The target is the core-binding (CB) domain-containing protein from Amycolatopsis.

Target sequence: MELRPSMLRRYSDKTLSCYRARLAHYQHWCHLRGYQAGTNAITTAKLLEYVDDQIARWDDSYDQDTDAYPKYRPDTIRQTINALVYWAERSTGQAPDDRAAKQALSSFTETFNRTHPPAWRVTGRRSPRPRRAAIPRPLDVGRERP

Starting minibinder sequence: SLEKMLEEAKAQENHTEDDVLRKGKEALDIALNSTSSSKIKERANEFFDDFVEMVGSGVFKKVAGGSPKKYSQDLKFTFYGFLEDLIALLKQ

In silico complex, binder last:
């Protein structure tokens, strides 16, 4: 694979900066899981597992005070997929298969858009980022309103 | 050895840009002296160039948002990835 100088020049500085940040977060996750963190070990299976983990963490981890997981939005996960494919191809000359990861992302994106309205939709209040399902429980509100 | 360097890095709590770059250069030198293959040496230099760009780009400062702990963690895990790439490369 002979893409190093020409590939770097074709990506904007902002894109490469995002790709470096995505790699660093992936490598942290690898460390926590006991996986090799090297770019030569970014496989189809690890890519999918990481994407599934990010989707699950978004669902469970929203913190209204700090917006602790805003980077697990669908667009952020798409950038993560693209970044890891870039680094794996750069390292090995072969891109991992990203179809399963992109399919998981597509399903999540549809669910996210249906169940997580923009924070500004909470009219008349400070707009915290909503959790996966800001669905009122019967005991709390009695009835959900648009 | 690179494995020893990786284990020492895991025991260290704080990492600075200058420190990881200096240790990264030491790791590169170890890798270059551990092989006679020009192809493996070329790949090691490429991994090092990527590592330098990761550390020196300023992206970790922006992402850390002024958090010294998060910045140190980003440097740490990027350095781990570089060492593990070199270790895997030398095992080919």
């Amino acid at each position: 694979m002979e893409l190093r100088p020409s590939m770097l020049r074709r990506y904007s500085d902002k894109t490469l900066s995002c790709y470096r940040a995505r790699l660093a977060h992936y490598q942290h996750w690898c460390h926590l899981r006991g996986y090799q963190a090297g770019t030569n070990a970014i496989t189809t299976a690890k890519l999918l597992e990481y994407v599934d983990d990010q989707i699950a963490r978004w669902d469970d981890s929203y913190d209204q005070d700090t917006d602790a997981y805003p980077k697990y939005r669908p667009d952020t996960i798409r950038q993560t997929i693209n970044a890891l494919v870039y680094w794996a191809e750069r390292s090995t000359g072969q891109a991992p298969d990203d179809r399963a990861a992109k399919q998981a992302l597509s399903s999540f994106t549809e669910t996210f858009n249906r169940t997580h309205p923009p924070a500004w939709r909470v009219t008349g209040r400070r707009s915290p980022r909503p959790r996966r399902a800001a669905i009122p429980r019967p005991l709390d509100v009695g009835r959900e309103r648009p | 050895s690179l494995e020893k360097m990786l284990e020492e890095a895991k025991a260290q709590e704080n990492h600075t840009e200058d420190d990881v770059l200096r240790k990264g250069k030491e790791a590169l030198d170890i890798a270059l002296n551990s092989t006679s293959s020009s192809k493996i040496k070329e790949r090691a230099n490429e991994f090092f160039d990527d590592f330098v760009e990761m550390v020196g780009s300023g992206v970790f400062k922006k992402v850390a948002g002024g958090s010294p702990k998060k910045y140190s963690q980003d440097l740490k895990f990027t350095f781990y990835g570089f060492l593990e790439d070199l270790i895997a490369l030398l095992k080919q």

All structures and binding outcomes here come from prediction, and none has been measured.

The first step, Asp85→His in the binder's fifth helix, comes out far behind the starting design in the prediction. The aspartate rests against Gly38 and Thr39 in a target loop, hydrogen bonding to Thr39 and to the backbone of Thr39 and Asn40. With histidine, the binder cannot be placed reliably. A small carboxylate is well suited to accepting hydrogen bonds from backbone amides, a role the bulkier ring probably cannot fill. The starting design remains the incumbent.

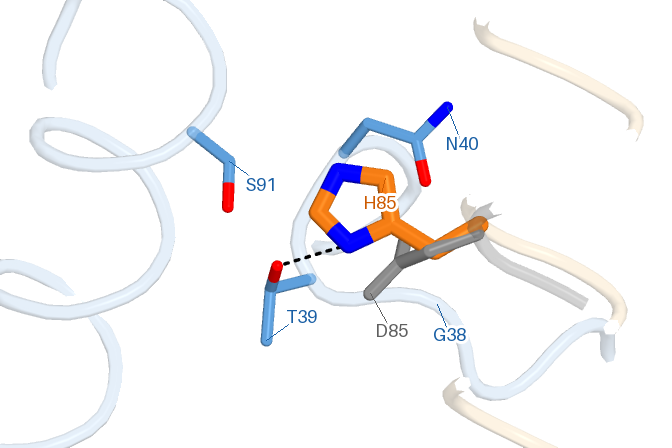
Asp85→His beside target Gly38, Thr39 and Asn40, with the old side chain in gray, the new one in orange and target residues in blue. Throughout, dashed lines are the polar contacts of just the one model drawn; the text counts only contacts that most of the models share.

Arg43→Tyr, in the binder's third helix, underperforms the incumbent in silico. The arginine hydrogen bonds to the backbone of target Ser91, although it lies near the like charge of target Arg4. Tyrosine instead lies against target Leu3 and Arg4 and bonds to their backbone. The binder shifts, its Gln92 meeting target Met1 while its Glu46 loses a salt bridge to target Arg4. The new contacts apparently do not repay those given up.

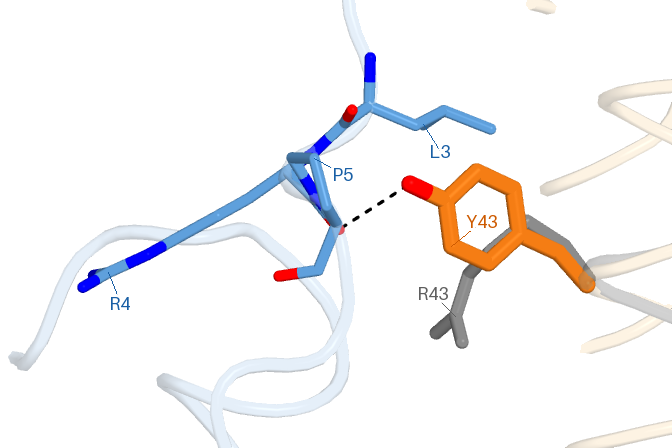
Arg43→Tyr near target Leu3, Arg4 and Pro5, with the old binder superimposed on the new pose.

Asp85→Thr is predicted to weaken binding severely. The aspartate's hydrogen bonds to the target loop give way to a complex with no dependable arrangement. Threonine is small and polar, so bulk alone cannot explain this position's sensitivity. Like histidine, it lacks the charge and shape of a carboxylate.

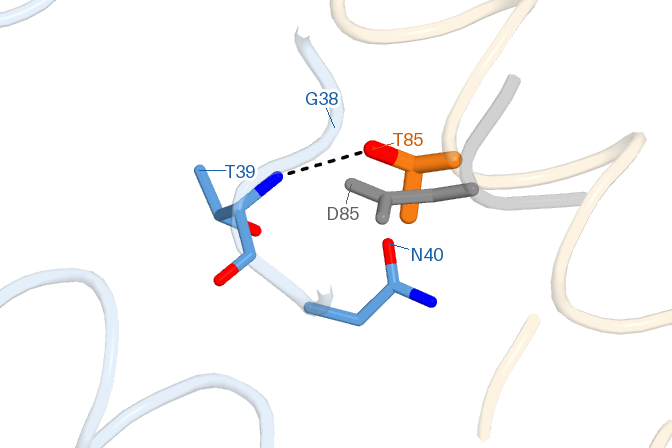
Asp85→Thr with target Gly38, Thr39 and Asn40.

With Phe77→Gln, in the fifth helix, the design falls far behind in the prediction. The phenylalanine lies against His28 and His31 on a target helix, whereas the glutamine variant finds no convincing position on the target. A broad aromatic face plausibly suits these histidine rings better than a flexible polar amide does.

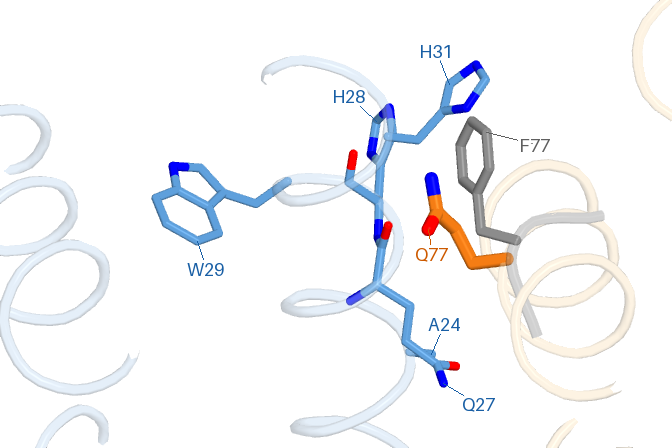
Phe77→Gln near target Gln27, His28 and His31, with the variant overlaid on the earlier design's pose.

Glu84→Thr, further along the same helix, underperforms by a wide margin in silico. The glutamate contacts target Gln36 and hydrogen bonds to the backbone of target Ala37. After the substitution, the binder's placement is uncertain. Threonine is shorter and uncharged, and may be unable to reach that backbone.

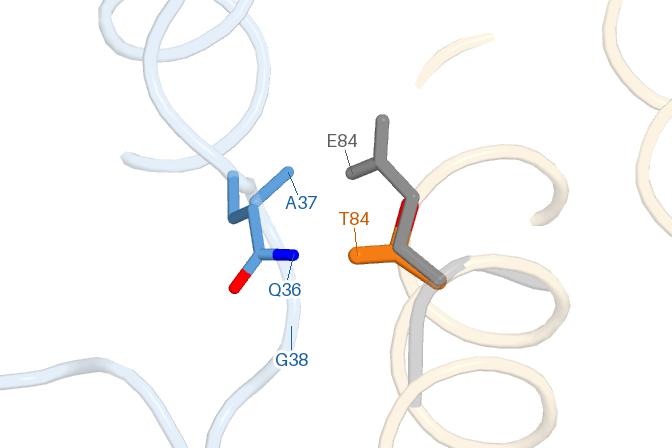
Glu84→Thr beside target Gln36, Ala37 and Gly38, with the variant overlaid on the earlier design's pose.

The next step, Arg43→Glu, is predicted to weaken binding greatly. Reversing the charge near target Arg4 might look attractive, but no trustworthy complex emerges. Glutamate cannot donate a hydrogen bond to the backbone of target Ser91 as arginine can, which suggests that this bond matters more than the nearby repulsion.

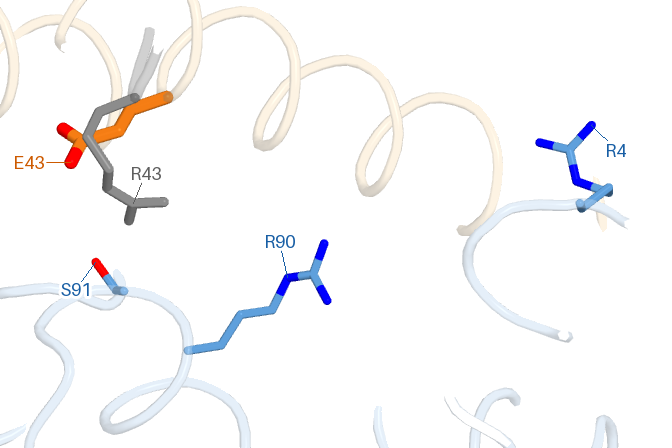
Arg43→Glu with target Arg4, Arg90 and Ser91.

Asp74→Ile, in the fifth helix, outperforms the incumbent in silico. The aspartate has no consistent partner on the target, while isoleucine grazes target Ala24 and Tyr69. Binder Lys70 also settles against target Ala68, and the salt bridge from binder Glu46 to target Arg4 disappears. Replacing a charge with a hydrocarbon may suit this partly nonpolar patch, though such light contacts are an incomplete explanation. Ile74 is carried forward in the new incumbent.

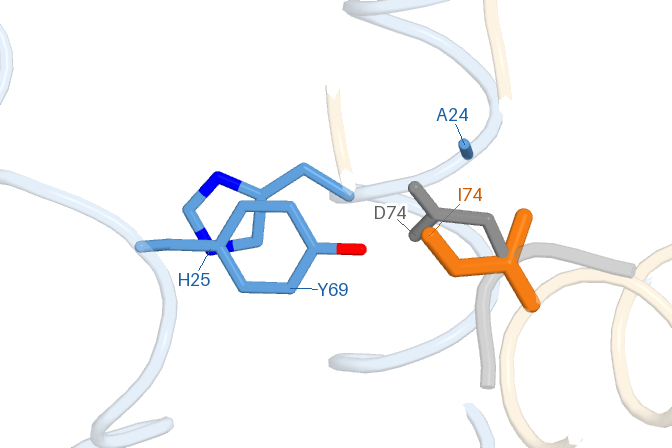
Asp74→Ile near target Ala24, His25 and Tyr69.

Glu53→Gln/Gly81→Leu, spanning the third and fifth helices, comes out far behind in the prediction. Binder Glu53 lies against target Arg20 and forms a salt bridge with it, while binder Gly81 just brushes target Gln27, Ala37 and Gly38. The variant has no reliable docking position. Glutamine removes the charge and leucine may crowd a tight space, but the effects cannot be separated.

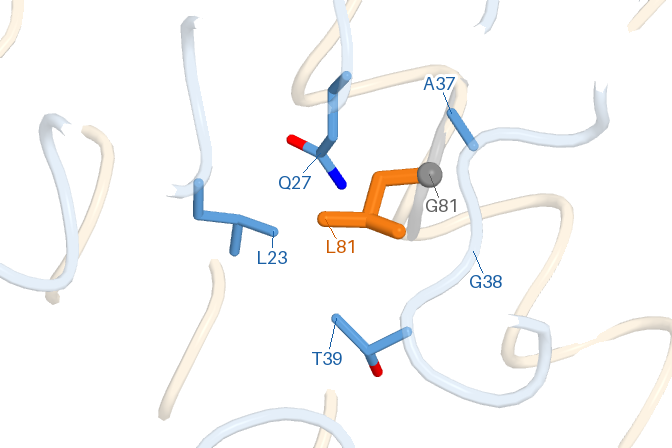
Gly81→Leu among target Leu23, Gln27, Ala37 and Gly38, with the variant overlaid on the earlier design's pose.

For Glu84→Asp/Asp85→Ser, the prediction is much weaker binding. In the incumbent, these neighboring binder acids hydrogen bond along the target backbone from Ala37 to Asn40. Their shorter replacements only skim the loop. Binder Lys70 also leaves target Ala68, and binder Phe77 loses its contact with target Gln27. Keeping an acid in the vicinity is evidently not enough, although neither substitution can be blamed alone.

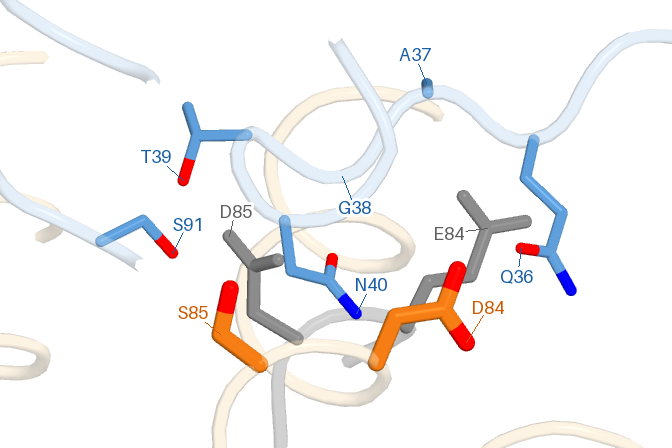
Glu84→Asp/Asp85→Ser along target Gln36, Ala37, Gly38, Thr39 and Asn40.

Arg43→Asp/Asp50→His, both in the third helix, underperforms heavily in silico. In the incumbent, Arg43 bonds to the backbone of target Arg90 and Ser91, whereas aspartate there makes no lasting contact. Binder His50 still lies against target Trp87 and Arg90 but lacks the salt bridge that Asp50 makes to the latter. Binder Glu46 pairs with that arginine instead, while binder Val63 and Lys70 lose contact with target Ala21 and Ala68, respectively. Either substitution, or both, could be responsible.

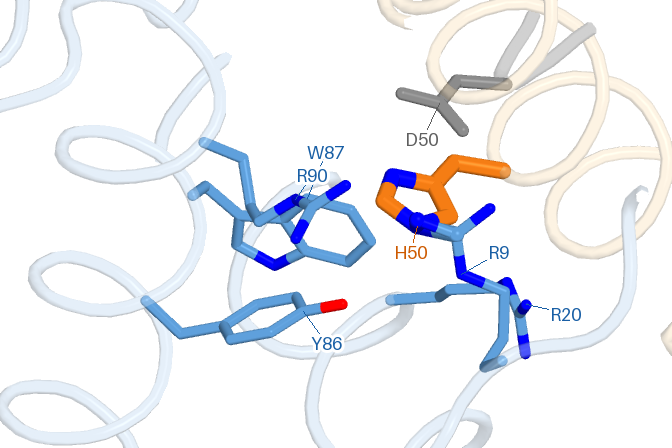
Asp50→His with target Arg20, Tyr86, Trp87 and Arg90.

Val63→Ala, in the fourth helix, is predicted to weaken binding. Valine fits against target Ala21 and Tyr69, while alanine manages only a glancing contact with target His25. Trimming the branched side chain probably leaves this patch of the target less well covered, and the incumbent keeps its valine.

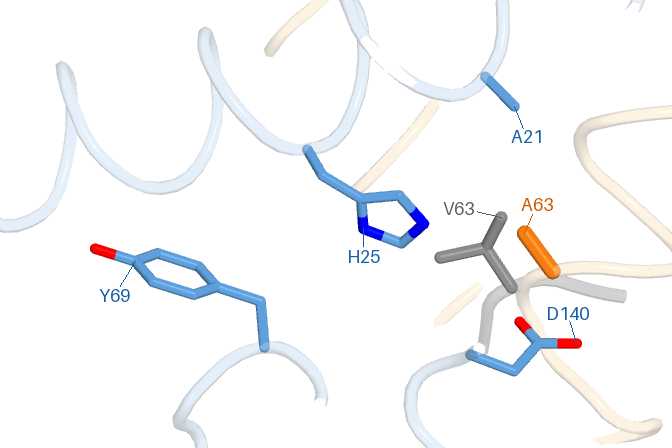
Val63→Ala near target Ala21, His25 and Tyr69.

Phe77→Lys lands far behind the incumbent in the prediction. The phenylalanine ring sits against target Gln27, His28 and His31, and with lysine the binder has no well-defined placement. Glutamine and lysine both fare badly here, which points to a need for a large nonpolar surface, perhaps specifically an aromatic one.

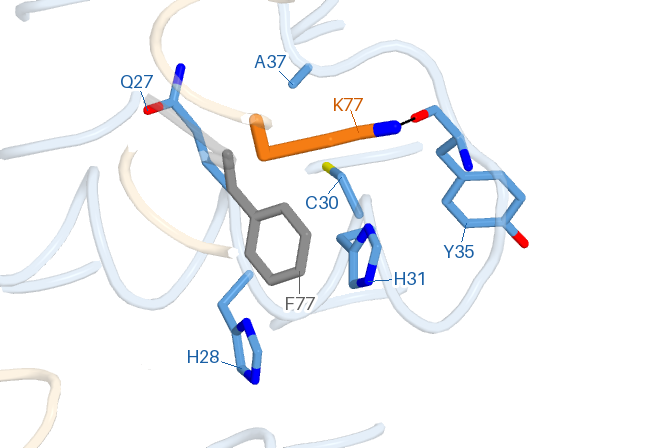
Phe77→Lys beside target Gln27, His28 and His31.

Thr78→Pro/Tyr80→Leu, in the fifth helix, comes out ahead in the prediction. Little changes locally: proline grazes target Gln27 as threonine does, and leucine gives up the tyrosine's faint contact with target His31. Elsewhere, binder Met54, Val59 and Val63 all close onto target Ala24. Packing is lost between binder Asp50 and target Arg90, binder Val63 and target Ala21, and binder Lys70 and target Ala68. Better nonpolar packing around target Ala24 may account for the gain, but neither substitution is tested alone. Both pass into the new incumbent.

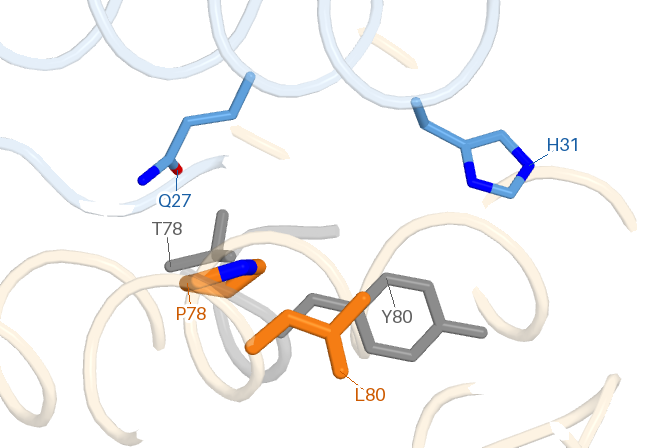
Thr78→Pro/Tyr80→Leu with target Gln27 and His31.

Phe60→Leu, in the fourth helix, is predicted to strengthen binding. Leucine touches target Ala24 more lightly than phenylalanine does, so its own contact does not explain the result. Binder Val59 and Val63 also draw away from that alanine, while binder Val63 regains target Ala21 and binder Asp85 adds a hydrogen bond to target Asn40. The smaller side chain may let the rest of the interface seat more comfortably. Leu60 joins the incumbent.

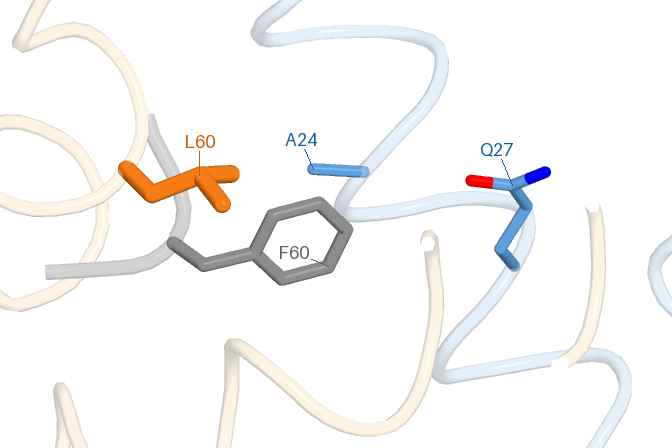
Phe60→Leu near target Ala24 and Gln27.

With Glu84→Leu, the design underperforms sharply in silico. Leucine lies against target Gln36 and Ala37 but cannot make the glutamate's hydrogen bonds to the backbone of target Ala37 and Gly38. The binder shifts, and its Asp85 loses the added bond to target Asn40. Together with the threonine variant, this suggests that the loop needs a hydrogen bond acceptor with enough reach, and that packing is no substitute.

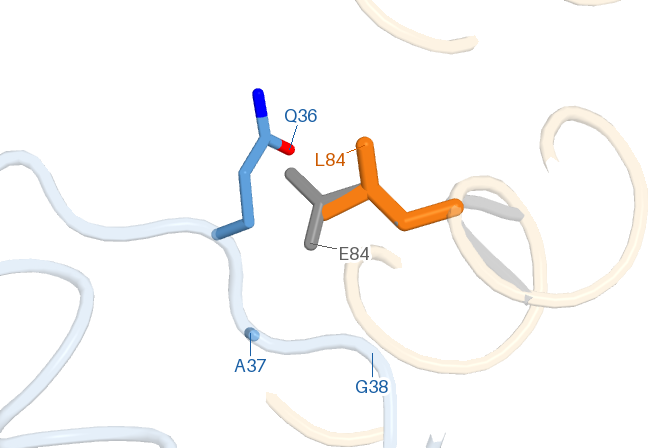
Glu84→Leu beside target Gln36, Ala37 and Gly38.

Phe47→Asn, in the third helix, comes out about level in the prediction. The phenylalanine rests on target Ser91, and asparagine keeps no regular contact with the target. This ring therefore seems to contribute little, a reminder that a visible contact need not be an important one. The incumbent stays, with Phe47 in place.

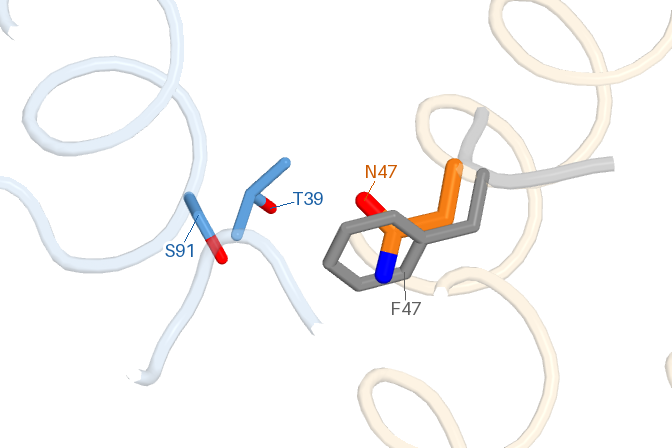
Phe47→Asn with target Thr39 and Ser91.

Arg43→Pro falls behind the incumbent in the prediction. The arginine's hydrogen bonds to the backbone of target Arg90 and Ser91 are replaced by a slight touch on target Met1. Proline has no hydrogen bond donor and can also strain a helix. Since none of the replacements tried here shows those backbone bonds, their loss is a plausible common cause.

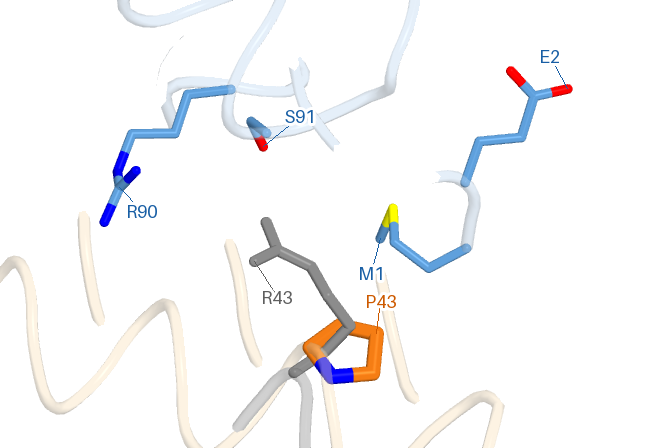
Arg43→Pro near target Met1, Glu2, Arg90 and Ser91.

The best design overall carries Phe60→Leu/Asp74→Ile/Thr78→Pro/Tyr80→Leu. It far outperforms the starting design in silico, and its interface is predicted with confidence.

Final sequence: SLEKMLEEAKAQENHTEDDVLRKGKEALDIALNSTSSSKIKERANEFFDDFVEMVGSGVLKKVAGGSPKKYSQILKFPFLGFLEDLIALLKQ

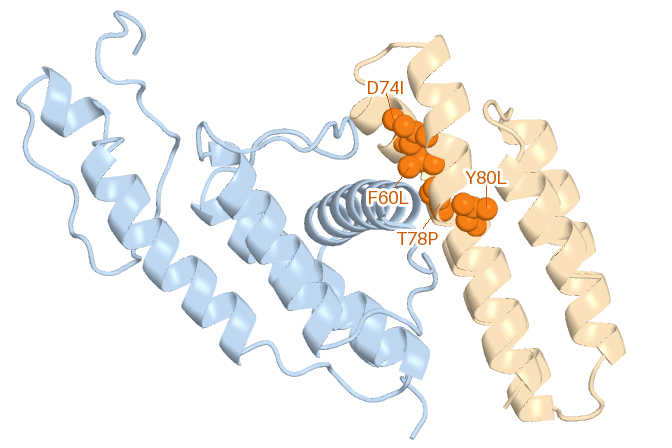
The whole final complex, with the target in pale blue, the binder in pale orange and the side chains that differ from the start as orange spheres.

Against this target, the predictions favor a binder that holds the loop from Gln36 to Asn40 with carboxylates: glutamate at binder position 84 and aspartate at 85, with binder Ala88 resting on target Asn40. They also favor phenylalanine at binder position 77, against target Gln27, His28 and His31, and arginine at binder position 43, donating hydrogen bonds to the backbone of target Arg90 and Ser91. Binder Asp50 forms a salt bridge with target Arg90, and binder Glu53 lies against target Arg20. Both acids seem worth keeping, as does binder Gly81, though the evidence for these comes only from paired substitutions.

Along the target helix from Arg20 to His25, the predictions favor nonpolar binder side chains: Met54, Val59 and Val63, with leucine preferred to phenylalanine at 60 and isoleucine to aspartate at 74. Binder Pro78 and Leu80 are favored as a pair, and in the final complex the leucine lies against target His31. Binder position 47 appears tolerant. The changes to avoid, as modelled, are shortening or neutralizing the acids at 84 and 85, putting a polar or charged side chain at 77, shrinking Val63, and replacing Arg43, especially with an acid.